Client: The target is the cellulose/chitin binding protein BQ2027_MB2009 from Mycobacterium bovis.

Target sequence: ATARATLSVTSTWQTGFIARFTITNSSTAPLTDWKLEFDLPAGESVLHTWNSTVARSGTHYVLSPANWNRIIAPGGSATGGLRGGLTGSYSPPSSCLLNGQYPCT

Starting minibinder: MLEEAKAFFKKVSGKKNPTLESLNENEVMFKAHETKDGDTYRHTFVMFLDDDGKFRFVYDVQKIN

In silico complex, binder last:
Amino acid sequence: ATARATLSVTSTWQTGFIARFTITNSSTAPLTDWKLEFDLPAGESVLHTWNSTVARSGTHYVLSPANWNRIIAPGGSATGGLRGGLTGSYSPPSSCLLNGQYPCT
Amino acid sequence: MLEEAKAFFKKVSGKKNPTLESLNENEVMFKAHETKDGDTYRHTFVMFLDDDGKFRFVYDVQKIN
Repeated sequence: ATARATLSVTSTWQTGFIARFTITNSSTAPLTDWKLEFDLPAGESVLHTWNSTVARSGTHYVLSPANWNRIIAPGGSATGGLRGGLTGSYSPPSSCLLNGQYPCT
Repeated sequence: MLEEAKAFFKKVSGKKNPTLESLNENEVMFKAHETKDGDTYRHTFVMFLDDDGKFRFVYDVQKIN
């Protein structure tokens, strides 16, 4: 694959969670203007992101690059994350997709 | 919250003078850039107050060149 992303929860508590993403460019060309999208179940939301910006449409979220990680060199990666709100039991994000094409791993 | 966040940033990063990127009543974010052996690293630190009244933080370092 030319690119891949992971989105993993690193901690949860009664009212929130932290998740982190890594986007890796395995190709020989720069990866530019990446996006990472996913759904969250009801009861979960994104409150803030770092090293990215976020847009929401219902339960669907799209993370876009920050200025400094908009271009990922061949063999390089970008990292960041989010803090989320939580009511009820935590369930992981679903339908996670990089650049509309690569399922997250 | 600001002075507490600066102290934690110094403890985890070894840097004394972070740049404030954002601040509100429940959250502060710092950044700092470091050049080491010709590479540039961005440090990102976020501290926030969760709904249970507990401070939490996240710290990230990545090479940006």

Consultant: Every structure and binding effect we discuss is computed rather than measured.

Client: The first candidate carries the binder mutation D60L. On strand 4, D60 forms a salt bridge with target R20 and hydrogen bonds with target N51 and T79. What happens?

Consultant: Predicted affinity rises, making this the baseline, the design on which further mutations are made. Leucine gives up those polar bonds and rests against target R20, T79 and G80. Its reach toward G80 may help, as may avoiding the cost of stripping water from a short, charged side chain.

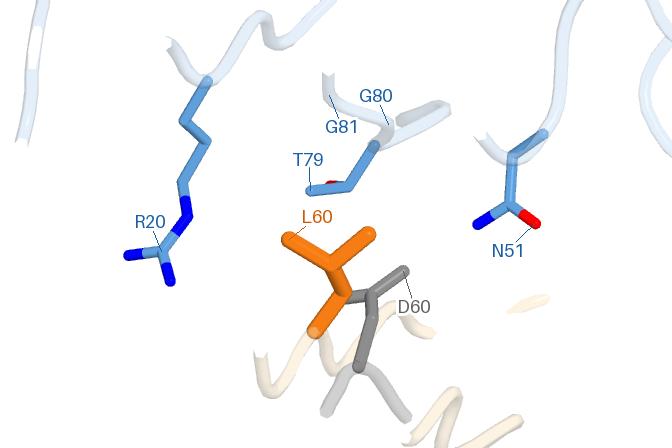
D60L beside target R20, N51, T79 and G80, with the old side chain gray, the new one orange and target residues blue. Throughout, dashed lines are the polar contacts of just the one model drawn; the text follows the consensus of the predictions, so the two can differ.

Client: What about L49D with D50E, on strand 3? L49 grazes target R83, and D50 lies against target W13.

Consultant: Predicted affinity falls, so neither is kept. E50 still meets W13 and adds a salt bridge to R83, while D49 makes no lasting contact. Aspartate is poorly suited to strands, which may outweigh the new bridge, but the two effects cannot be separated.

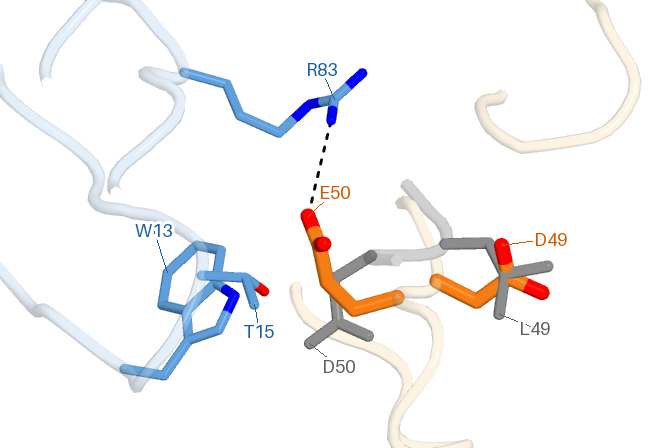
L49D and D50E with target W13, T15 and R83.

Client: And D51L with Y59G? Loop residue D51 pairs with the charge of target R83, and the backbone of Y59 hydrogen-bonds to target R20.

Consultant: There is a large fall in predicted affinity, and the baseline stands. L51 loses the salt bridge and only brushes target T15. G59 keeps the backbone bond, although glycine's flexibility could loosen strand 4. Either change might be responsible.

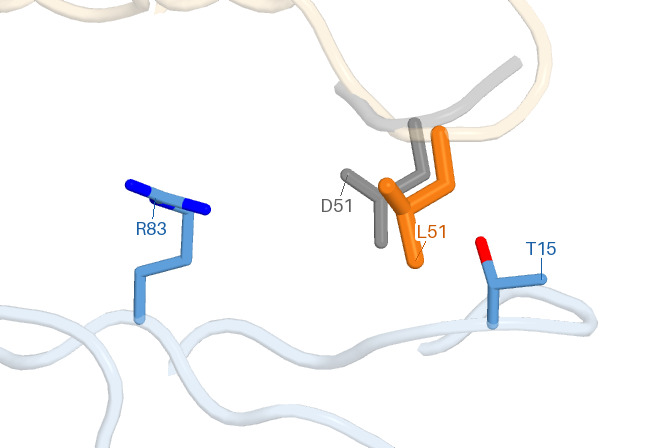
D51L with target T15 and R83.

Client: How does R56H fare? On strand 4, R56 leans on target W13.

Consultant: Predicted affinity is about the same, so R56 stays. Histidine touches both W13 and target I18, but binder D51 loses its salt bridge. Both side chains have flat groups that seem able to cover the tryptophan.

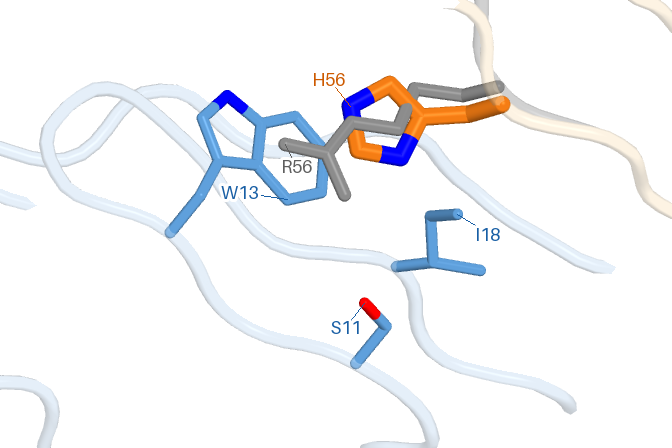
R56H with target S11, W13 and I18.

Client: Next is L49I, where the leucine only skims target R83.

Consultant: Predicted affinity hardly moves, and the mutation is left out. Isoleucine skims R83 too, so this conservative swap probably offers the target nothing new.

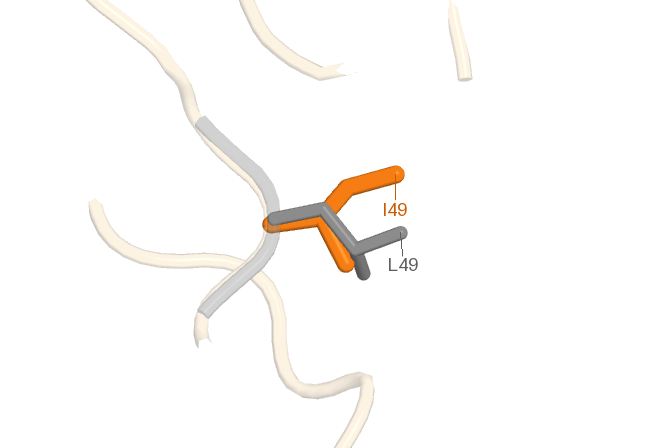
L49I, with no target residue near enough to draw.

Client: What of R42H with F48V, both on strand 3? R42 contacts target W68, while F48 spans target W13, I18, W50 and R83.

Consultant: The pair leaves predicted affinity roughly level and is not adopted. H42 still meets W68, and V48 retains only W50 and R83. New hydrogen bonds elsewhere, from binder K31 to target N51 and from the binder's N26 backbone to R83, may offset the lost packing.

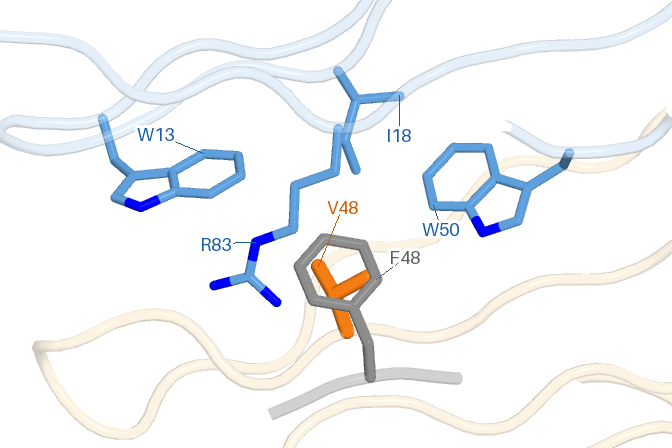
F48V with target W13, I18, W50 and R83.

Client: And Q62M? On strand 4, Q62 touches target W68, A78 and T79 and hydrogen-bonds to the target backbone at S77 and T79.

Consultant: Predicted affinity holds steady, as does the baseline. Methionine loses the hydrogen bonds and lies against target W68, N69 and A78. Nonpolar contact appears to be an even trade for those bonds.

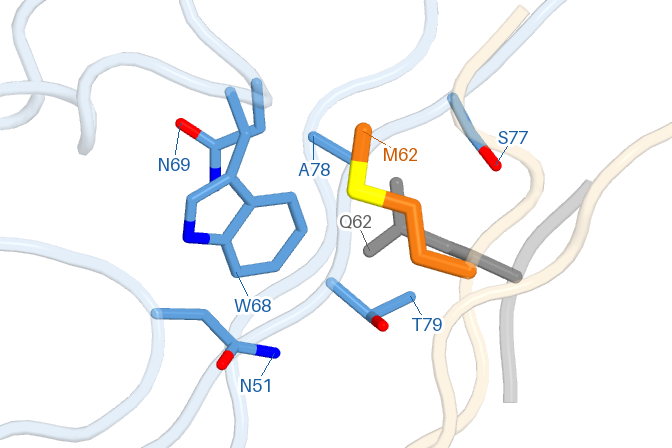
Q62M with target W68, N69, S77, A78 and T79.

Client: Another candidate combines N26D, R56H and Q62N. Loop residue N26 has no stable partner, R56 touches target W13, and Q62 has the contacts just described.

Consultant: Predicted affinity rises, and all three enter the baseline. D26 forms a salt bridge with target R83, which binder D51 releases. H56 covers target W13 and I18, while N62 keeps target W68 and the T79 backbone bond. Since R56H alone is neutral, the new charge pair or the shorter amide plausibly contributes, but neither is isolated.

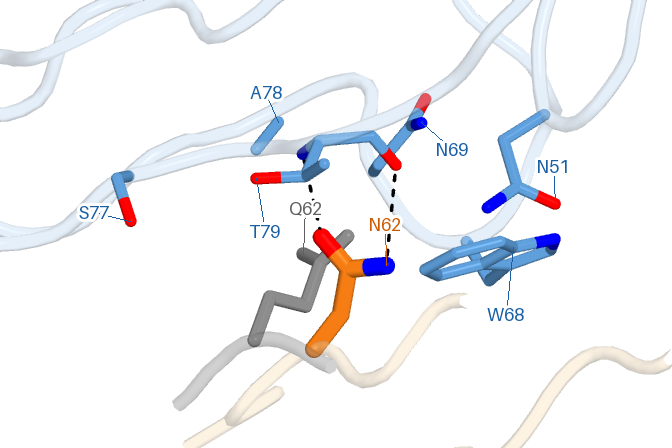
Q62N with target W68, S77, A78 and T79.

Client: What about L23I on strand 1 with H33L on strand 2? Neither original residue has a steady target contact.

Consultant: No real change in predicted affinity follows, and neither is retained. The replacements also make no steady contact, which probably explains it.

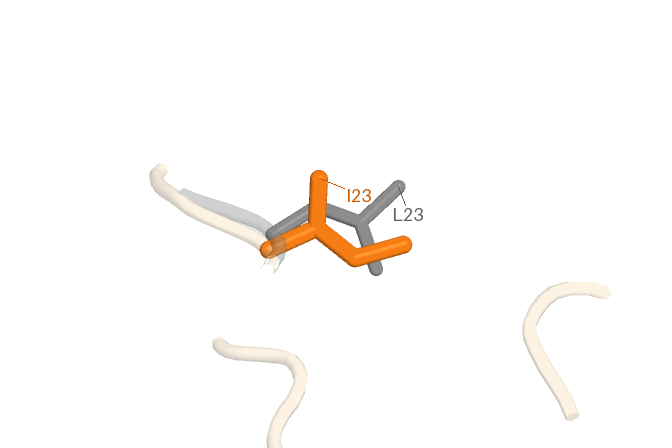
L23I, with no target residue within drawing range.

Client: Now D50V, D51T and V58W. D50 hydrogen-bonds to target W13, D51 grazes target T15 and R83, and V58, on strand 4, sits against target I18 and W50.

Consultant: Predicted affinity falls sharply, so the baseline is unchanged. V50 touches W13 without the hydrogen bond, and T51 rests on T15. W58 leaves the target's W50 for its T10, I18, A19 and R20, and binder D26 loses its salt bridge. The bulky ring may shift the binder's seating, though the lost bond to W13 could also matter.

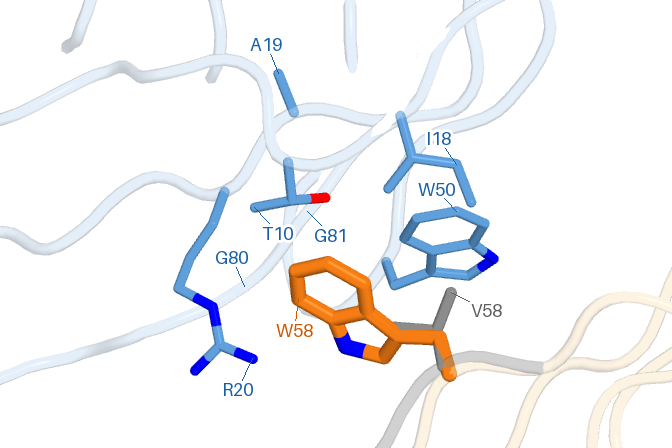
V58W with target T10, I18, A19, R20 and W50.

Client: How about E27W, R42M and N62Q? On strand 2, E27 hydrogen-bonds to target H48 and W50. R42 and N62 touch target W68, and N62 also bonds to the target's T79 backbone.

Consultant: Together they make predicted affinity fall, and are dropped. W27 touches the same rings without hydrogen bonds, M42 stays on W68, and Q62 adds a backbone bond to target S77. Binder D26 loses its bridge to target R83. Weaker polar pairing around binder positions 26 and 27 is one possible cause.

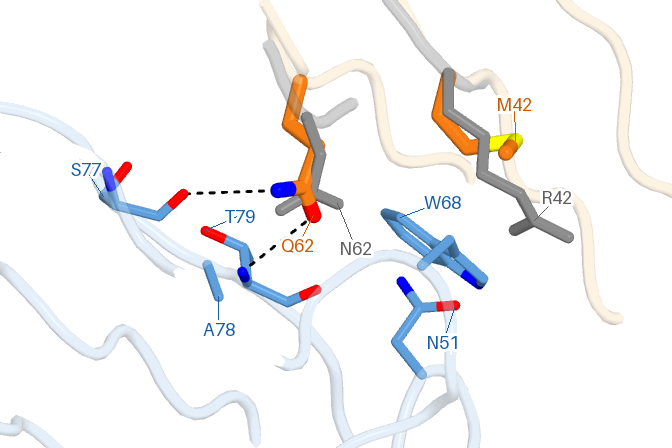
N62Q and R42M with target W68, S77 and T79.

Client: And T44S with D50L? On strand 3, T44 contacts and hydrogen-bonds to target N51, and D50 does likewise with target W13.

Consultant: The fall in predicted affinity is steep, and neither carries forward. S44 keeps its hydrogen bond but loses the packing, while L50 does the reverse. Binder H56 also slips off W13. The edge of that ring may prefer a small polar neighbor, although losing threonine's methyl group could share the blame.

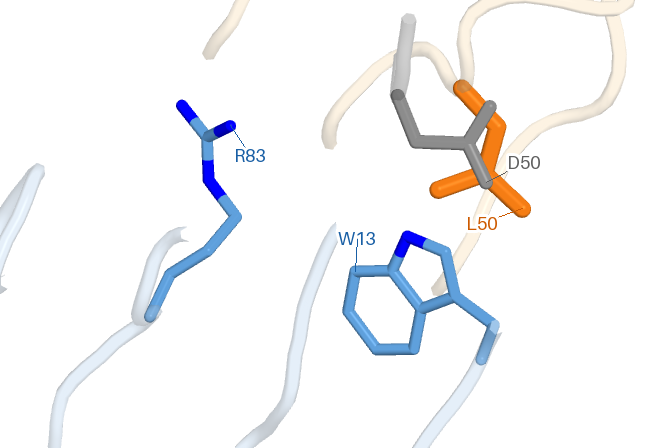
D50L with target W13 and R83.

Client: What happens with F48I and L60E? F48 covers target W13, I18, W50 and R83, and in this baseline L60 rests only on target G80.

Consultant: Predicted affinity rises slightly, giving a new baseline. I48 keeps those partners except W50. E60 forms a salt bridge with target R20 and hydrogen bonds with target W50, T79 and the G80 backbone. Glutamate may combine leucine's reach with the original aspartate's charge pairing, but its effect is not separated from that of F48I.

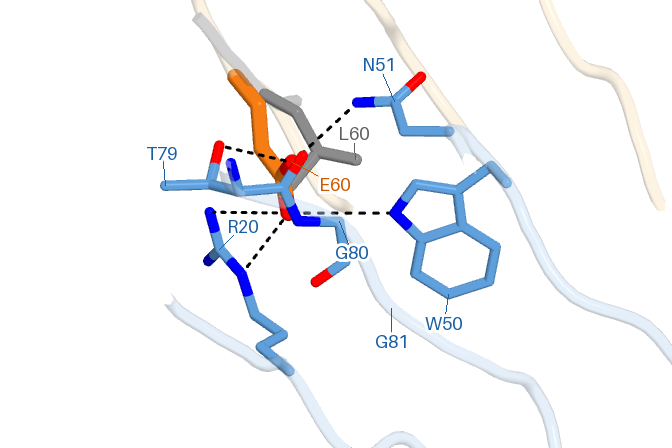
L60E with target R20, W50, T79 and G80.

Client: Consider E27W with I48D. E27 now hydrogen-bonds to target H48 and pairs with target R83, while I48 touches target W13, I18 and R83.

Consultant: Here predicted affinity falls, and both are set aside. W27 lies against H48 and R83 without polar bonds. D48 bridges to R83 but leaves I18, and binder D26 loses its own bridge. A charge beside that nonpolar patch may be costly, and it probably compensates poorly for the pairings lost.

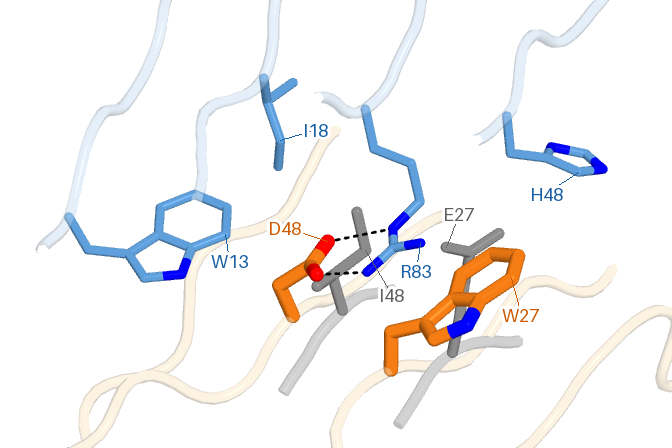
E27W and I48D with target W13, I18, H48 and R83.

Client: What about K31V with V58A? K31, on strand 2, has no lasting target contact, and V58 touches target I18, R20 and W50.

Consultant: A rise in predicted affinity brings both into the baseline. V31 has no steady partner either, A58 touches only W50, and binder N62 regains packing against target T79. The contacts do not readily explain the gain. Alanine might let the binder settle closer, or valine might stabilize its strand.

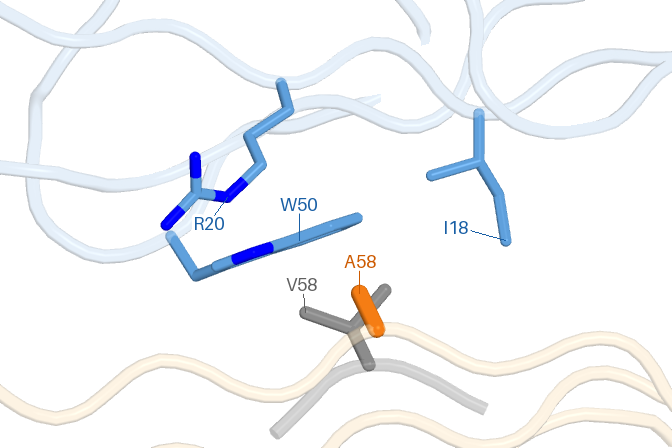
V58A with target I18, R20 and W50.

Client: Next come V46I, I48M and D51T. On strand 3, V46 meets target W50, and I48 meets target W13, I18 and R83. D51 hydrogen-bonds to target T15.

Consultant: Predicted affinity falls a long way, and the baseline stays. I46 and M48 keep the same partners, while T51 only brushes T15. Losing the loop's aspartate may matter, or the new side chains may fit less comfortably. The contacts do not settle which.

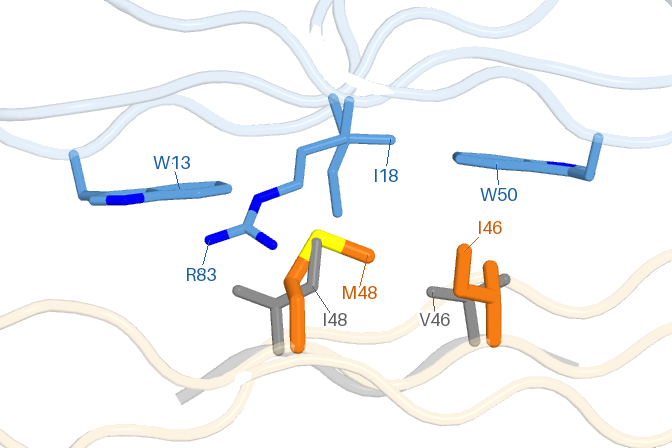
V46I and I48M with target W13, I18, W50 and R83.

Client: And I64L? This loop isoleucine lies against target W68.

Consultant: Predicted affinity is essentially unchanged, so I64 remains. Leucine meets the same ring, suggesting that either nonpolar shape serves.

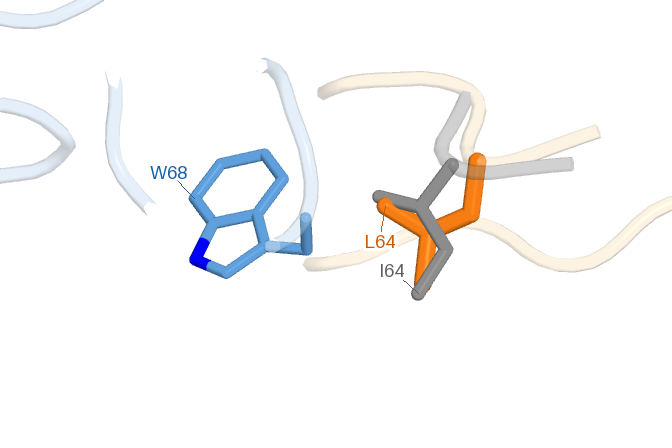
I64L with target W68.

Client: How does M29V fare? On strand 2, M29 rests on target W50.

Consultant: It makes little difference to predicted affinity and is not kept. Valine leaves W50 and just grazes target H48. Binder T44, V46 and A58 may already cover that tryptophan well enough.

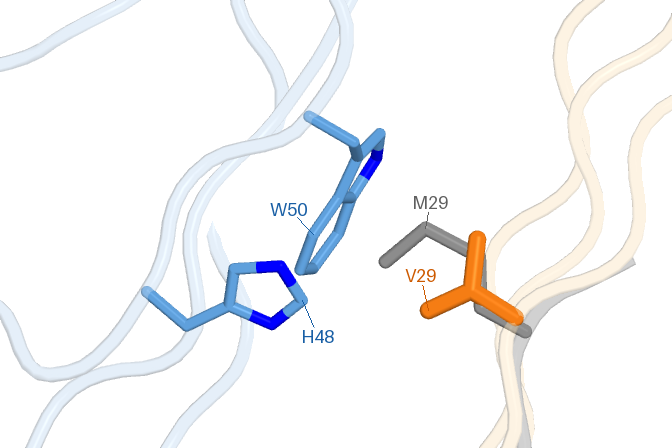
M29V with target H48 and W50.

Client: Which design comes out best overall?

Consultant: The baseline reached with K31V and V58A, whose predicted affinity is far above the starting design's and whose interface is confidently modelled. Relative to the start, it carries N26D, K31V, F48I, R56H, V58A, D60E and Q62N.

Its sequence: MLEEAKAFFKKVSGKKNPTLESLNEDEVMFVAHETKDGDTYRHTFVMILDDDGKFHFAYEVNKIN

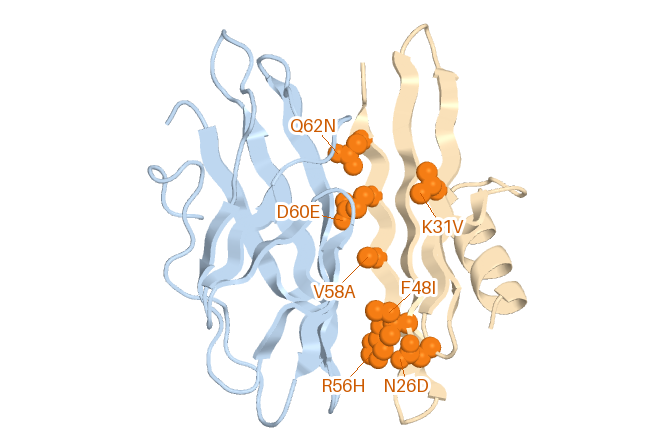
The whole final complex, with the target pale blue, the binder pale orange and side chains that differ from the start as orange spheres.

Client: So what does this target want from a binder?

Consultant: The predictions favor modestly sized side chains over its nonpolar patch: binder V46 and A58 on target W50, and binder I48 on target W13 and I18, with H56 alongside. Target W68 seems tolerant, accepting alternatives at binder positions 42, 62 and 64.

Around that patch, they favor acidic and polar partners. Binder D26 and E27 pair with target R83, and binder E60 reaches target R20, T79 and G80, although leucine also serves there. Binder T44, D51 and N62 hydrogen-bond to target N51, T15 and T79 respectively, while binder D50 sits against target W13.

On the binder, they argue against replacing D50 or D51, and against tryptophan at 27 or 58, aspartate at 48 or 49, and glycine at 59. All those warnings come from combined mutations, so the cost of each alone remains uncertain.